# Minibinder variants against a DUF1090 protein

The target was the DUF1090 domain-containing protein from Zobellella taiwanensis.

Target sequence: MMKMLIKTSVFLLSALSFGALASSNCSGLAGCERKFCELEGQIEQARESGHTHRLAGLTKAQRAARQSCTDEGLRRELADDIRNSEGELADYRADLKAARAAGKQDKVDKYQRKIREEQDELKRLRRQQAGFE

Starting binder sequence: KKKKIYLKMLKEFNDKNYSKNPEALGKLAREFEKHLRKSGHSRSLKRFKRFLGRPKNPHELYVFLYQQIKKVLKKEMKEE

In silico complex, binder last:
Amino acid sequence: MMKMLIKTSVFLLSALSFGALASSNCSGLAGCERKFCELEGQIEQARESGHTHRLAGLTKAQRAARQSCTDEGLRRELADDIRNSEGELADYRADLKAARAAGKQDKVDKYQRKIREEQDELKRLRRQQAGFE
Amino acid sequence: KKKKIYLKMLKEFNDKNYSKNPEALGKLAREFEKHLRKSGHSRSLKRFKRFLGRPKNPHELYVFLYQQIKKVLKKEMKEE
Repeated sequence: MMKMLIKTSVFLLSALSFGALASSNCSGLAGCERKFCELEGQIEQARESGHTHRLAGLTKAQRAARQSCTDEGLRRELADDIRNSEGELADYRADLKAARAAGKQDKVDKYQRKIREEQDELKRLRRQQAGFE
Repeated sequence: KKKKIYLKMLKEFNDKNYSKNPEALGKLAREFEKHLRKSGHSRSLKRFKRFLGRPKNPHELYVFLYQQIKKVLKKEMKEE
């Protein structure tokens, strides 16, 4: 208690709050800050597991990310992912149409499943895109 | 059997210095893609190929590859 009063009354509370912030995972963060937070978690996991080569590789990757990551770059990658997902969806819909015309029920079932999976992926990507705004 | 290959890949990743050997990292990435195709993990394969088609530095592949192998292993463990 006296250390908190001597150094300021908020230090012990700040240390507890810092622990709570570190334990908040990365869900409240976006863009590069979220990427850095996720890398920190992987570093801690490698350290606790004694995986020294992986720890060294992750530490190097974190430095590279902090030097090169920009929110604009991540936003561009995400936009590319969305465009690719939309293209895949269009291709599967064309394949479904052809499979129906050919009476190939196994392929109809396959492409219907792929369309649902791609729609789910596109929904996930669009939620991530909205998080930049 | 499918689980065994992904467990082996993670063990090698932890034991070997892939961060200093980009050729070996690239070889492991190609091996993982091959096994994704053979095992029918088509959604994981698509995400992986999309990542590989993007310009990136080797540190990005290093991080992404480990997490993708781990994710697929978890899927295999649930099927058993």

All structures here were computed, and the effect of each substitution was judged from the predicted interface rather than measured.

## 1. N14P

We begin with N14P in the binder, which was expected to reduce affinity sharply relative to the starting design, our first reference. N14, in helix 1, had rested against target H51 and hydrogen-bonded to it, whereas the variant could not be placed reliably. Proline lacks that hydrogen-bonding group and can distort a helix, so either effect might explain the loss. The starting design remained the reference.

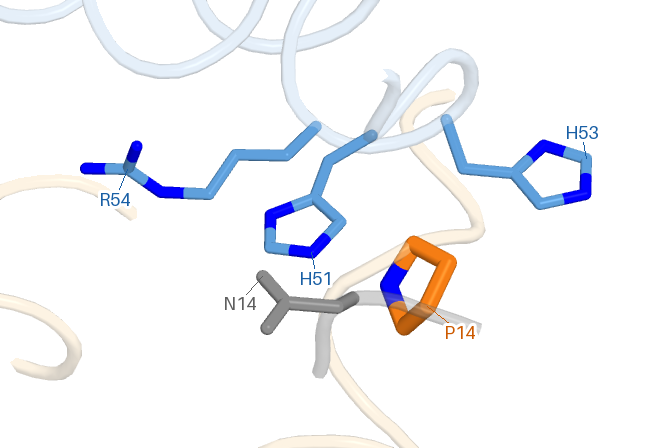
N14P overlaid on the reference pose near target H51, H53 and R54, with the old side chain gray, the new one orange and target residues blue. In every panel, a dashed line is a polar contact in that particular model; some don't hold up in repeat predictions, and the text doesn't count them.

## 2. E60D

E60D was expected to enhance affinity. In binder helix 4, E60 had formed a salt bridge with target K35, and D60 kept it. The contacts therefore did not explain the gain, although a shorter side chain may hold the same charge with less freedom to move. This variant became the reference.

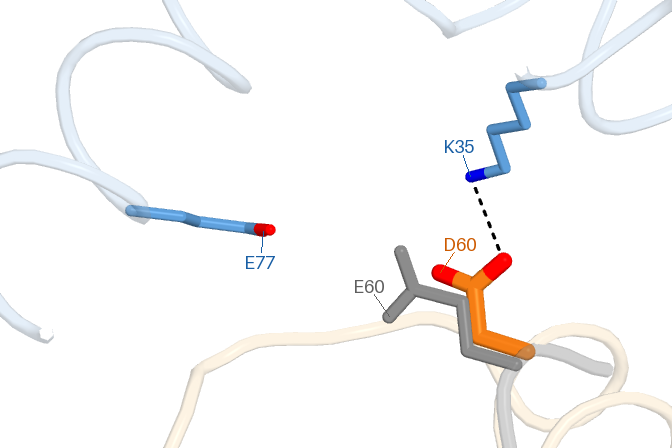
E60D beside target K35 and E77.

## 3. N14D/N17P/H59L

Together, N14D/N17P/H59L left expected affinity about the same. Binder D14 preserved the interactions with target H51 and added a salt bridge to target R54. Loop residue P17 lay against target H53, as the asparagine had. In helix 4, L59 stayed against target K60 and A61 but gave up A64.

Elsewhere, binder S19 settled against target G57 and binder R43 paired with target E118, while hydrogen bonds from binder S42 and K70 to target K114 and Q45, respectively, disappeared. Gains and losses may have cancelled, and the reference was kept.

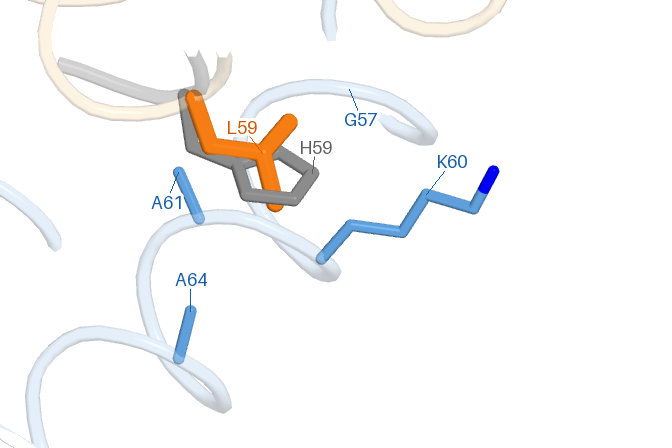
H59L with target G57, K60, A61 and A64.

## 4. R43N/H59E/Y62E/V63Y

For R43N/H59E/Y62E/V63Y, a large reduction in affinity was expected. R43, in binder helix 3, had hydrogen-bonded to the backbone of target E117. In binder helix 4, H59 had covered target K60, A61 and A64, Y62 had covered G57 and L58, and V63 had met L39. No dependable complex emerged. Putting charges on this largely nonpolar patch and enlarging the valine could both have hurt, and the set was discarded.

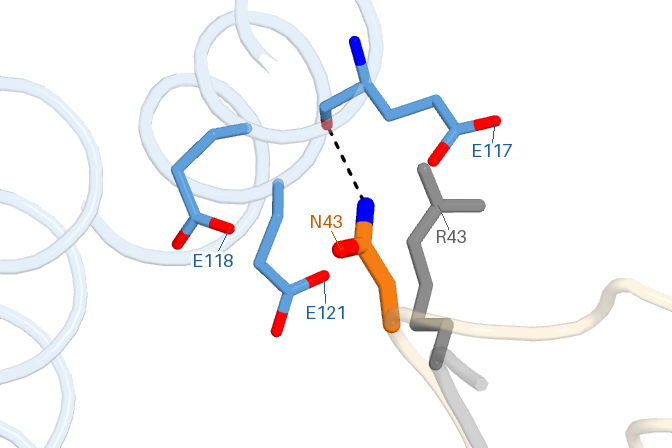
R43N near target E117, E118 and E121.

## 5. K16A/K20R/R43I/R50L

K16A/K20R/R43I/R50L was expected to reduce affinity greatly. In the binder loop, K16 had only grazed target H53, and K20 had sat near the like charge of target K60. In helix 3, R43 had contacted target E117, while R50 had bridged to target D81 and leaned on N84. Leucine cannot make that salt bridge, one possible reason the binding mode became uncertain. None of these substitutions was kept.

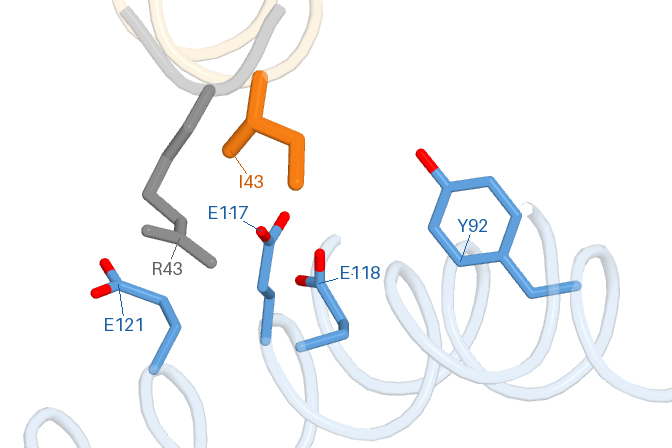
R43I superimposed on the reference pose, with target Y92, E117, E118 and E121.

## 6. N14D/D15E/N17P

No appreciable change in affinity was expected from N14D/D15E/N17P. Binder D14 again paired with target R54 and stayed against H51, this time without the hydrogen bond. Binder E15 merely brushed target H53, like the aspartate before it, and P17 preserved the loop's contact with that histidine. The hydrogen bond from binder K70 to target Q45 was lost, perhaps offsetting the new salt bridge. The reference stood.

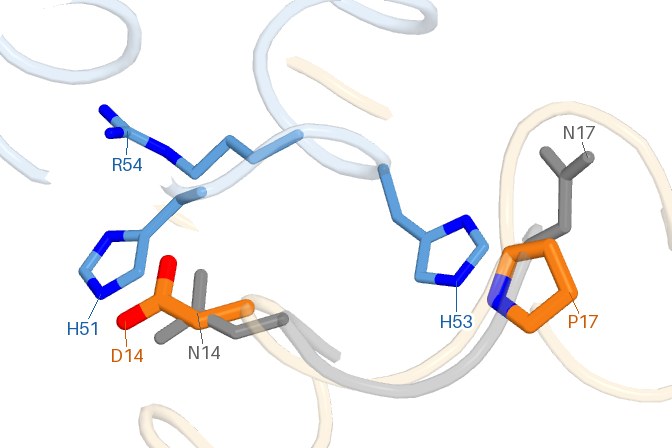
N14D and N17P alongside target H51, H53 and R54.

## 7. N14Y/R47Y/H59F

With N14Y/R47Y/H59F, expected affinity fell steeply. Aromatic rings replaced binder N14 beside target H51, binder H59 over target K60, A61 and A64, and binder R47 in helix 3. That arginine had paired with target E121, despite lying near the positive target R124. The variant had no trustworthy placement, possibly through crowding or the missing salt bridge, and was set aside.

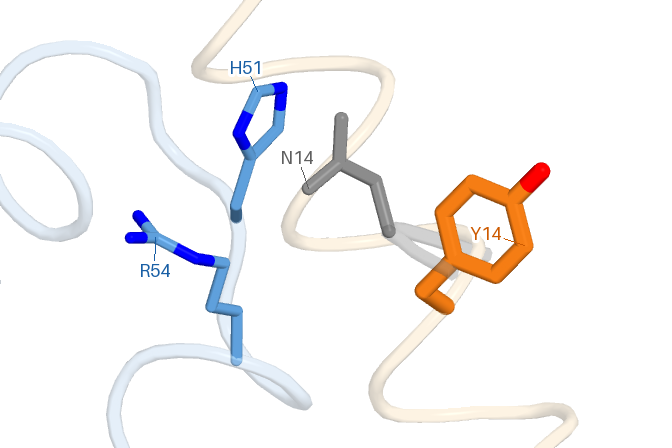
N14Y laid onto the reference pose next to target H51 and R54.

## 8. N14E/Y62N/Y66I

N14E/Y62N/Y66I was expected to cause a major reduction in affinity. Besides lengthening the binder residue facing target H51, it removed both tyrosines from the contact face of helix 4. Y62 had lain over target G57 and L58, and Y66 against target R54. Smaller side chains plausibly left this surface poorly covered, though the complex was too uncertain to show it. The reference was unchanged.

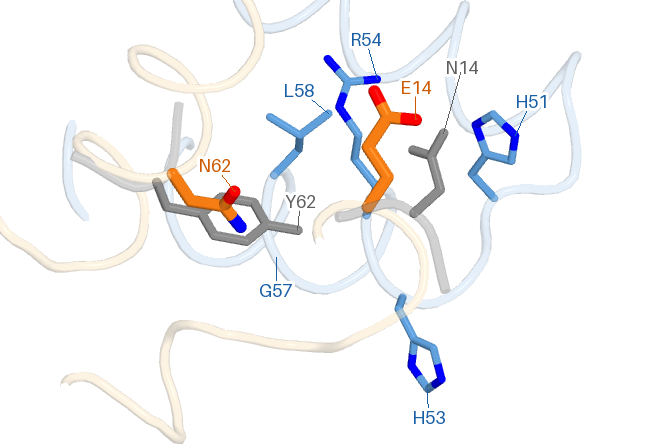
N14E and Y62N overlaid on the reference pose, with target H51, H53, R54, G57 and L58.

## 9. K46Q/R50E/Y62W

Affinity was expected to drop substantially with K46Q/R50E/Y62W. Binder K46 and R50, both in helix 3, had formed salt bridges with target E88 and D81, respectively. Neutralizing one and reversing the other would suit this acidic surface poorly, and tryptophan may have been too large for the space over target G57 and L58. The variant found no convincing position and was dropped.

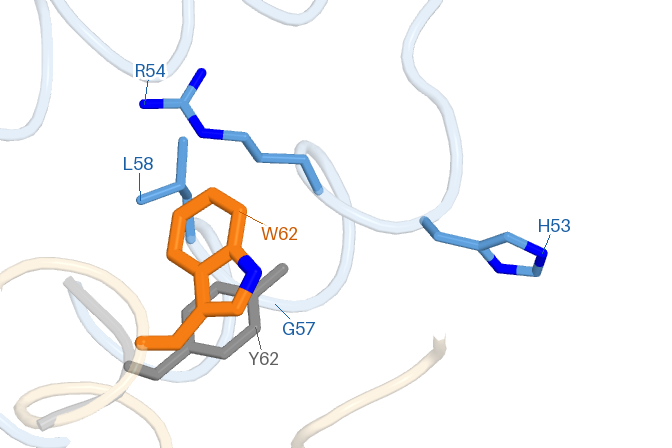
Y62W placed on the reference pose among target H53, R54, G57 and L58.

## 10. K46R/R50N/R54K/Q67R

K46R/R50N/R54K/Q67R was expected to reduce affinity markedly. Binder R46 kept the salt bridge to target E88 and added one to D91, but binder N50 lost target D81 and scarcely reached N84. Binder loop residue R54 had hydrogen-bonded to the backbone of target E77 and paired with D81, whereas K54 held no lasting contact. In helix 4, binder R67 gave up the glutamine's hydrogen bond to target Q42.

The hydrogen bonds from binder S42 and K70 vanished too. These losses apparently outweighed the added salt bridge, and the reference stayed.

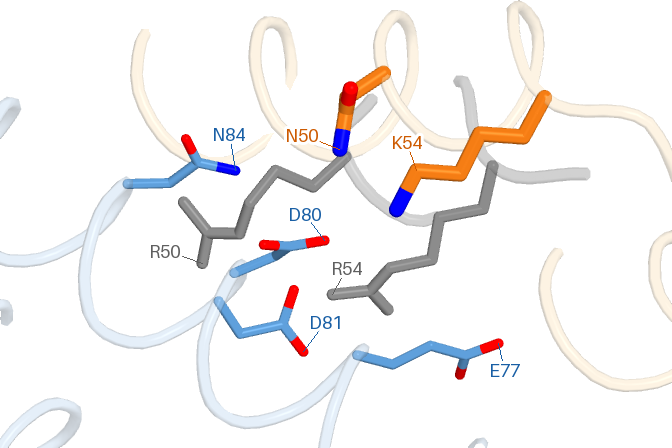
R54K and R50N facing target E77, D80, D81 and N84.

## 11. Y66L

On its own, Y66L was expected to reduce affinity severely. The tyrosine in binder helix 4 had rested against target R54, and with leucine the complex was no longer well defined. An aromatic ring offers arginine a broad face that a branched aliphatic side chain cannot, a reading also consistent with variant 8, which contained Y66I. Y66 was retained.

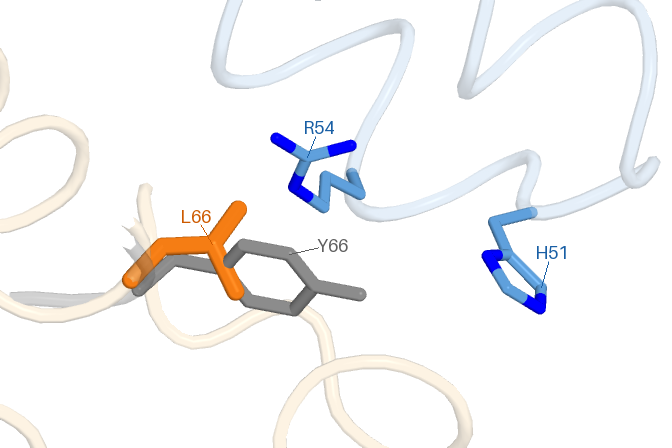
Y66L superimposed on the reference pose near target H51 and R54.

## 12. K16R/R47A/R54K

A large loss of affinity was expected for K16R/R47A/R54K. Binder K16 had contributed little at target H53, but alanine at 47 removed the partner of target E121. Lysine at 54 kept the charge facing target E77 and D81 without arginine's broad hydrogen-bonding group. Either of those two changes might explain why no reliable arrangement appeared. The variant was not pursued.

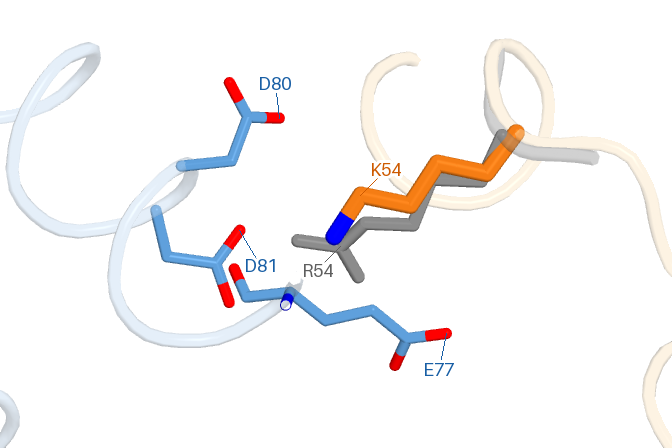
R54K laid onto the reference pose beside target E77, D80 and D81.

## 13. N17F/K20I/K46Y/V63A

N17F/K20I/K46Y/V63A was expected to leave affinity far lower. It put a bulky ring in the binder loop beside target H53, removed the charge that paired with target E88, and shortened the side chain meeting target L39. Any relief from taking binder K20 away from target K60 seemed insufficient, since the binder's placement became doubtful. The reference held.

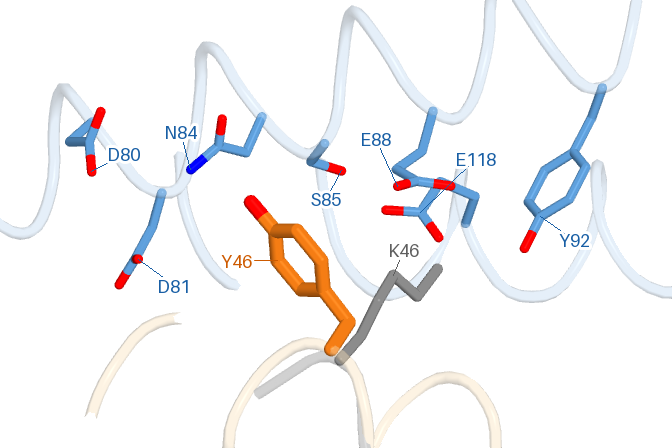
K46Y overlaid on the reference pose, surrounded by target residues including N84, E88, Y92 and E118.

## 14. K46R

K46R alone was expected to reduce affinity considerably. Binder K46 had lain against target E88 and formed a salt bridge with it, yet the equally positive arginine yielded no credible complex. The contacts did not account for this, especially as R46 had reached target E88 in variant 10. The reference kept its lysine.

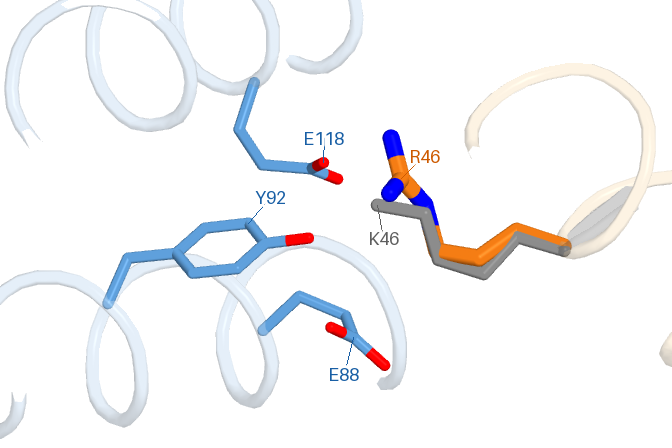
K46R placed on the reference pose with target E88, Y92 and E118.

## 15. N17Q/R54G/H59V/Q67H

Under N17Q/R54G/H59V/Q67H, expected affinity declined sharply. Glycine removed the binder side chain that had engaged target E77 and D81, and histidine replaced the glutamine bonded to target Q42. The binder residues facing target H53 and the K60, A61 and A64 patch changed as well. Losing the arginine was a plausible cause, but the complex was too uncertain to assign blame. Nothing was carried forward.

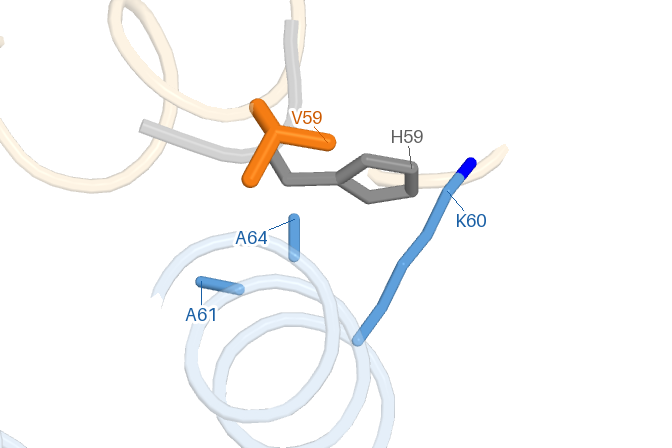
H59V near target K60, A61 and A64.

## 16. N17P/S19Y/K46R/Q68E

N17P/S19Y/K46R/Q68E was expected to enhance affinity. Binder P17 stayed against target H53. In the same loop, S19 had only skimmed target G57 and K60, whereas Y19 spread across H53, A56, G57 and K60, where the small alanine and glycine probably left room for a ring.

Binder R46 kept target E88, added a salt bridge to E118 and hydrogen-bonded to Y92, while binder R43 also gained E118. Position 68 in helix 4 made no persistent contact before or after. Given variant 14, the value of R46 apparently depended on its context, and no single substitution could take the credit. All four entered the new reference.

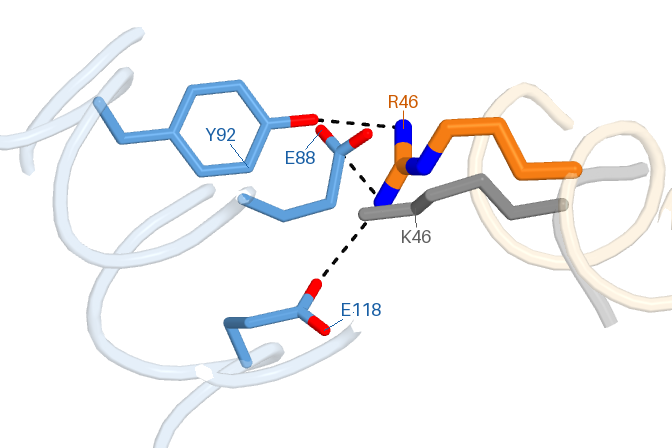
K46R with target E88, Y92 and E118.

## 17. N14S/S42Y/R50Q/R54F

Against this reference, N14S/S42Y/R50Q/R54F was expected to reduce affinity drastically. Binder R50 had paired with target D81, and binder R54 with both D80 and D81, bridges that neither replacement could form. The variant also altered binder N14 at target H51 and put a large ring in place of S42, the helix 3 residue bonded to target K114. Leaving the aspartates unpartnered may have contributed to the unresolved binding mode. The set was rejected.

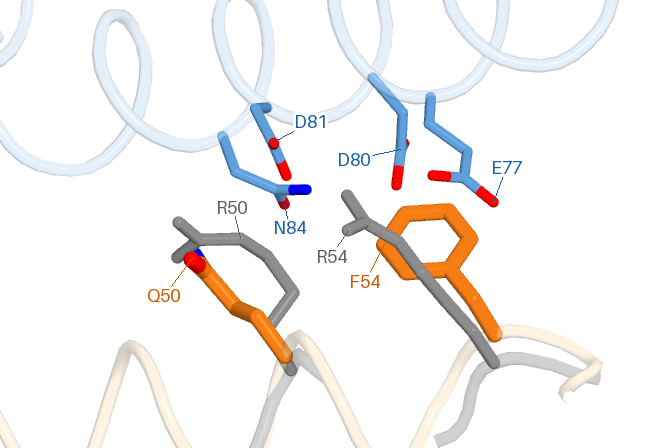
R54F and R50Q superimposed on the reference pose, opposite target E77, D80, D81 and N84.

## 18. P17R/R46K/R47E/Y62A

P17R/R46K/R47E/Y62A carried the expectation of greatly reduced affinity. It exchanged the binder proline at target H53, reverted the arginine spanning target E88, Y92 and E118, and stripped the ring from target G57 and L58. Binder E47 might have suited target R124, but would also have faced the negative E121. No secure placement resulted, and the reference remained.

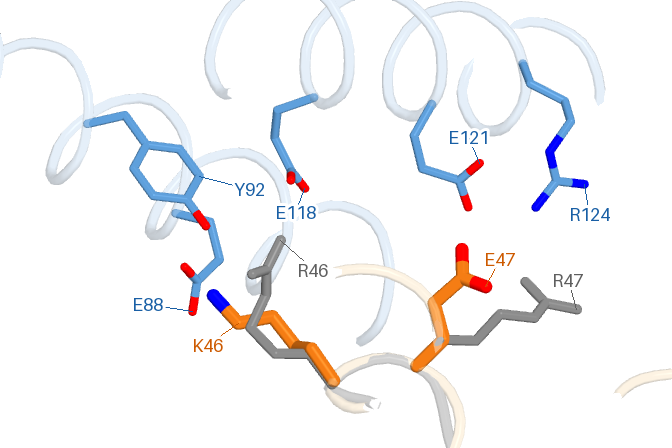
R46K and R47E laid onto the reference pose with target E88, Y92, E118, E121 and R124.

## 19. N14D/R43V/H59L

An enhancement of affinity was expected from N14D/R43V/H59L. Binder D14 traded the hydrogen bond to target H51 for a salt bridge to target R54, while still touching the histidine. Binder L59 retained target K60 and A61 but not A64. Binder V43 gave up salt bridges to target E118 and E121 and instead nestled against E117, E118 and E121, perhaps along their nonpolar stems.

N14D and H59L had brought no net gain in variant 3, but the background differed, so valine could not be singled out. All three substitutions were carried forward.

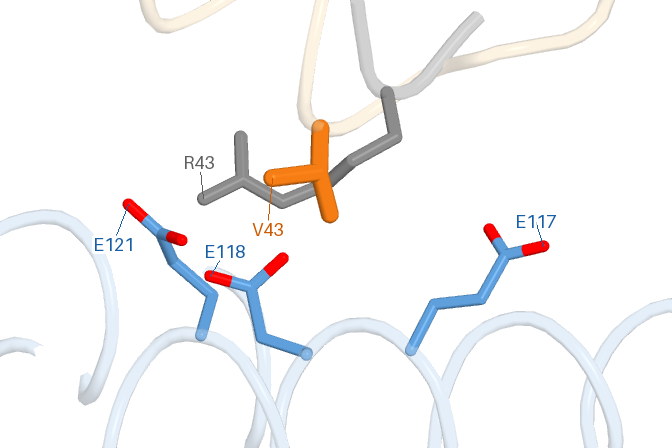
R43V against target E117, E118 and E121.

## The resulting design and what the target wants

Variant 19 was the best overall, with a confidently modelled interface and an expected affinity far above that of the start. It combined N14D/N17P/S19Y/R43V/K46R/H59L/E60D/Q68E.

Final binder sequence: KKKKIYLKMLKEFDDKPYYKNPEALGKLAREFEKHLRKSGHSVSLRRFKRFLGRPKNPLDLYVFLYQEIKKVLKKEMKEE

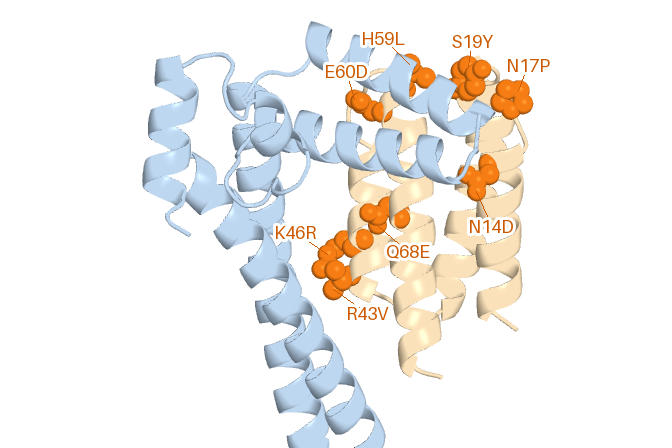
The final complex, with the target pale blue, the binder pale orange and side chains that differ from the start shown as orange spheres.

The predictions favored positive, far-reaching side chains over the target's acidic surface. Binder R46 served target E88 and E118, binder R47 served E121, and binder R50 and R54 converged on D80 and D81. Arginine at 46 was favored only alongside other substitutions. Nearby, compact V43 fitted among the target glutamates, and binder S42 bonded to target K114.

Along binder helix 4, they favored nonpolar and aromatic cover: L59 at target K60 and A61, Y62 over target G57, V63 at target L39, and Y66 against target R54. Binder Q67 supplied a hydrogen bond to target Q42. Short acidic side chains at binder 60 and 14 answered target K35 and R54, respectively, while binder P17 and Y19 covered the area around target H53.

The predictions argued most directly against proline at binder 14 and leucine at 66. Every variant that replaced binder R47, R50, R54 or Y62 also fared far worse, although always with other changes present. The favored course was to preserve those arginines and tyrosines, and to judge even a conservative substitution in the sequence that would carry it.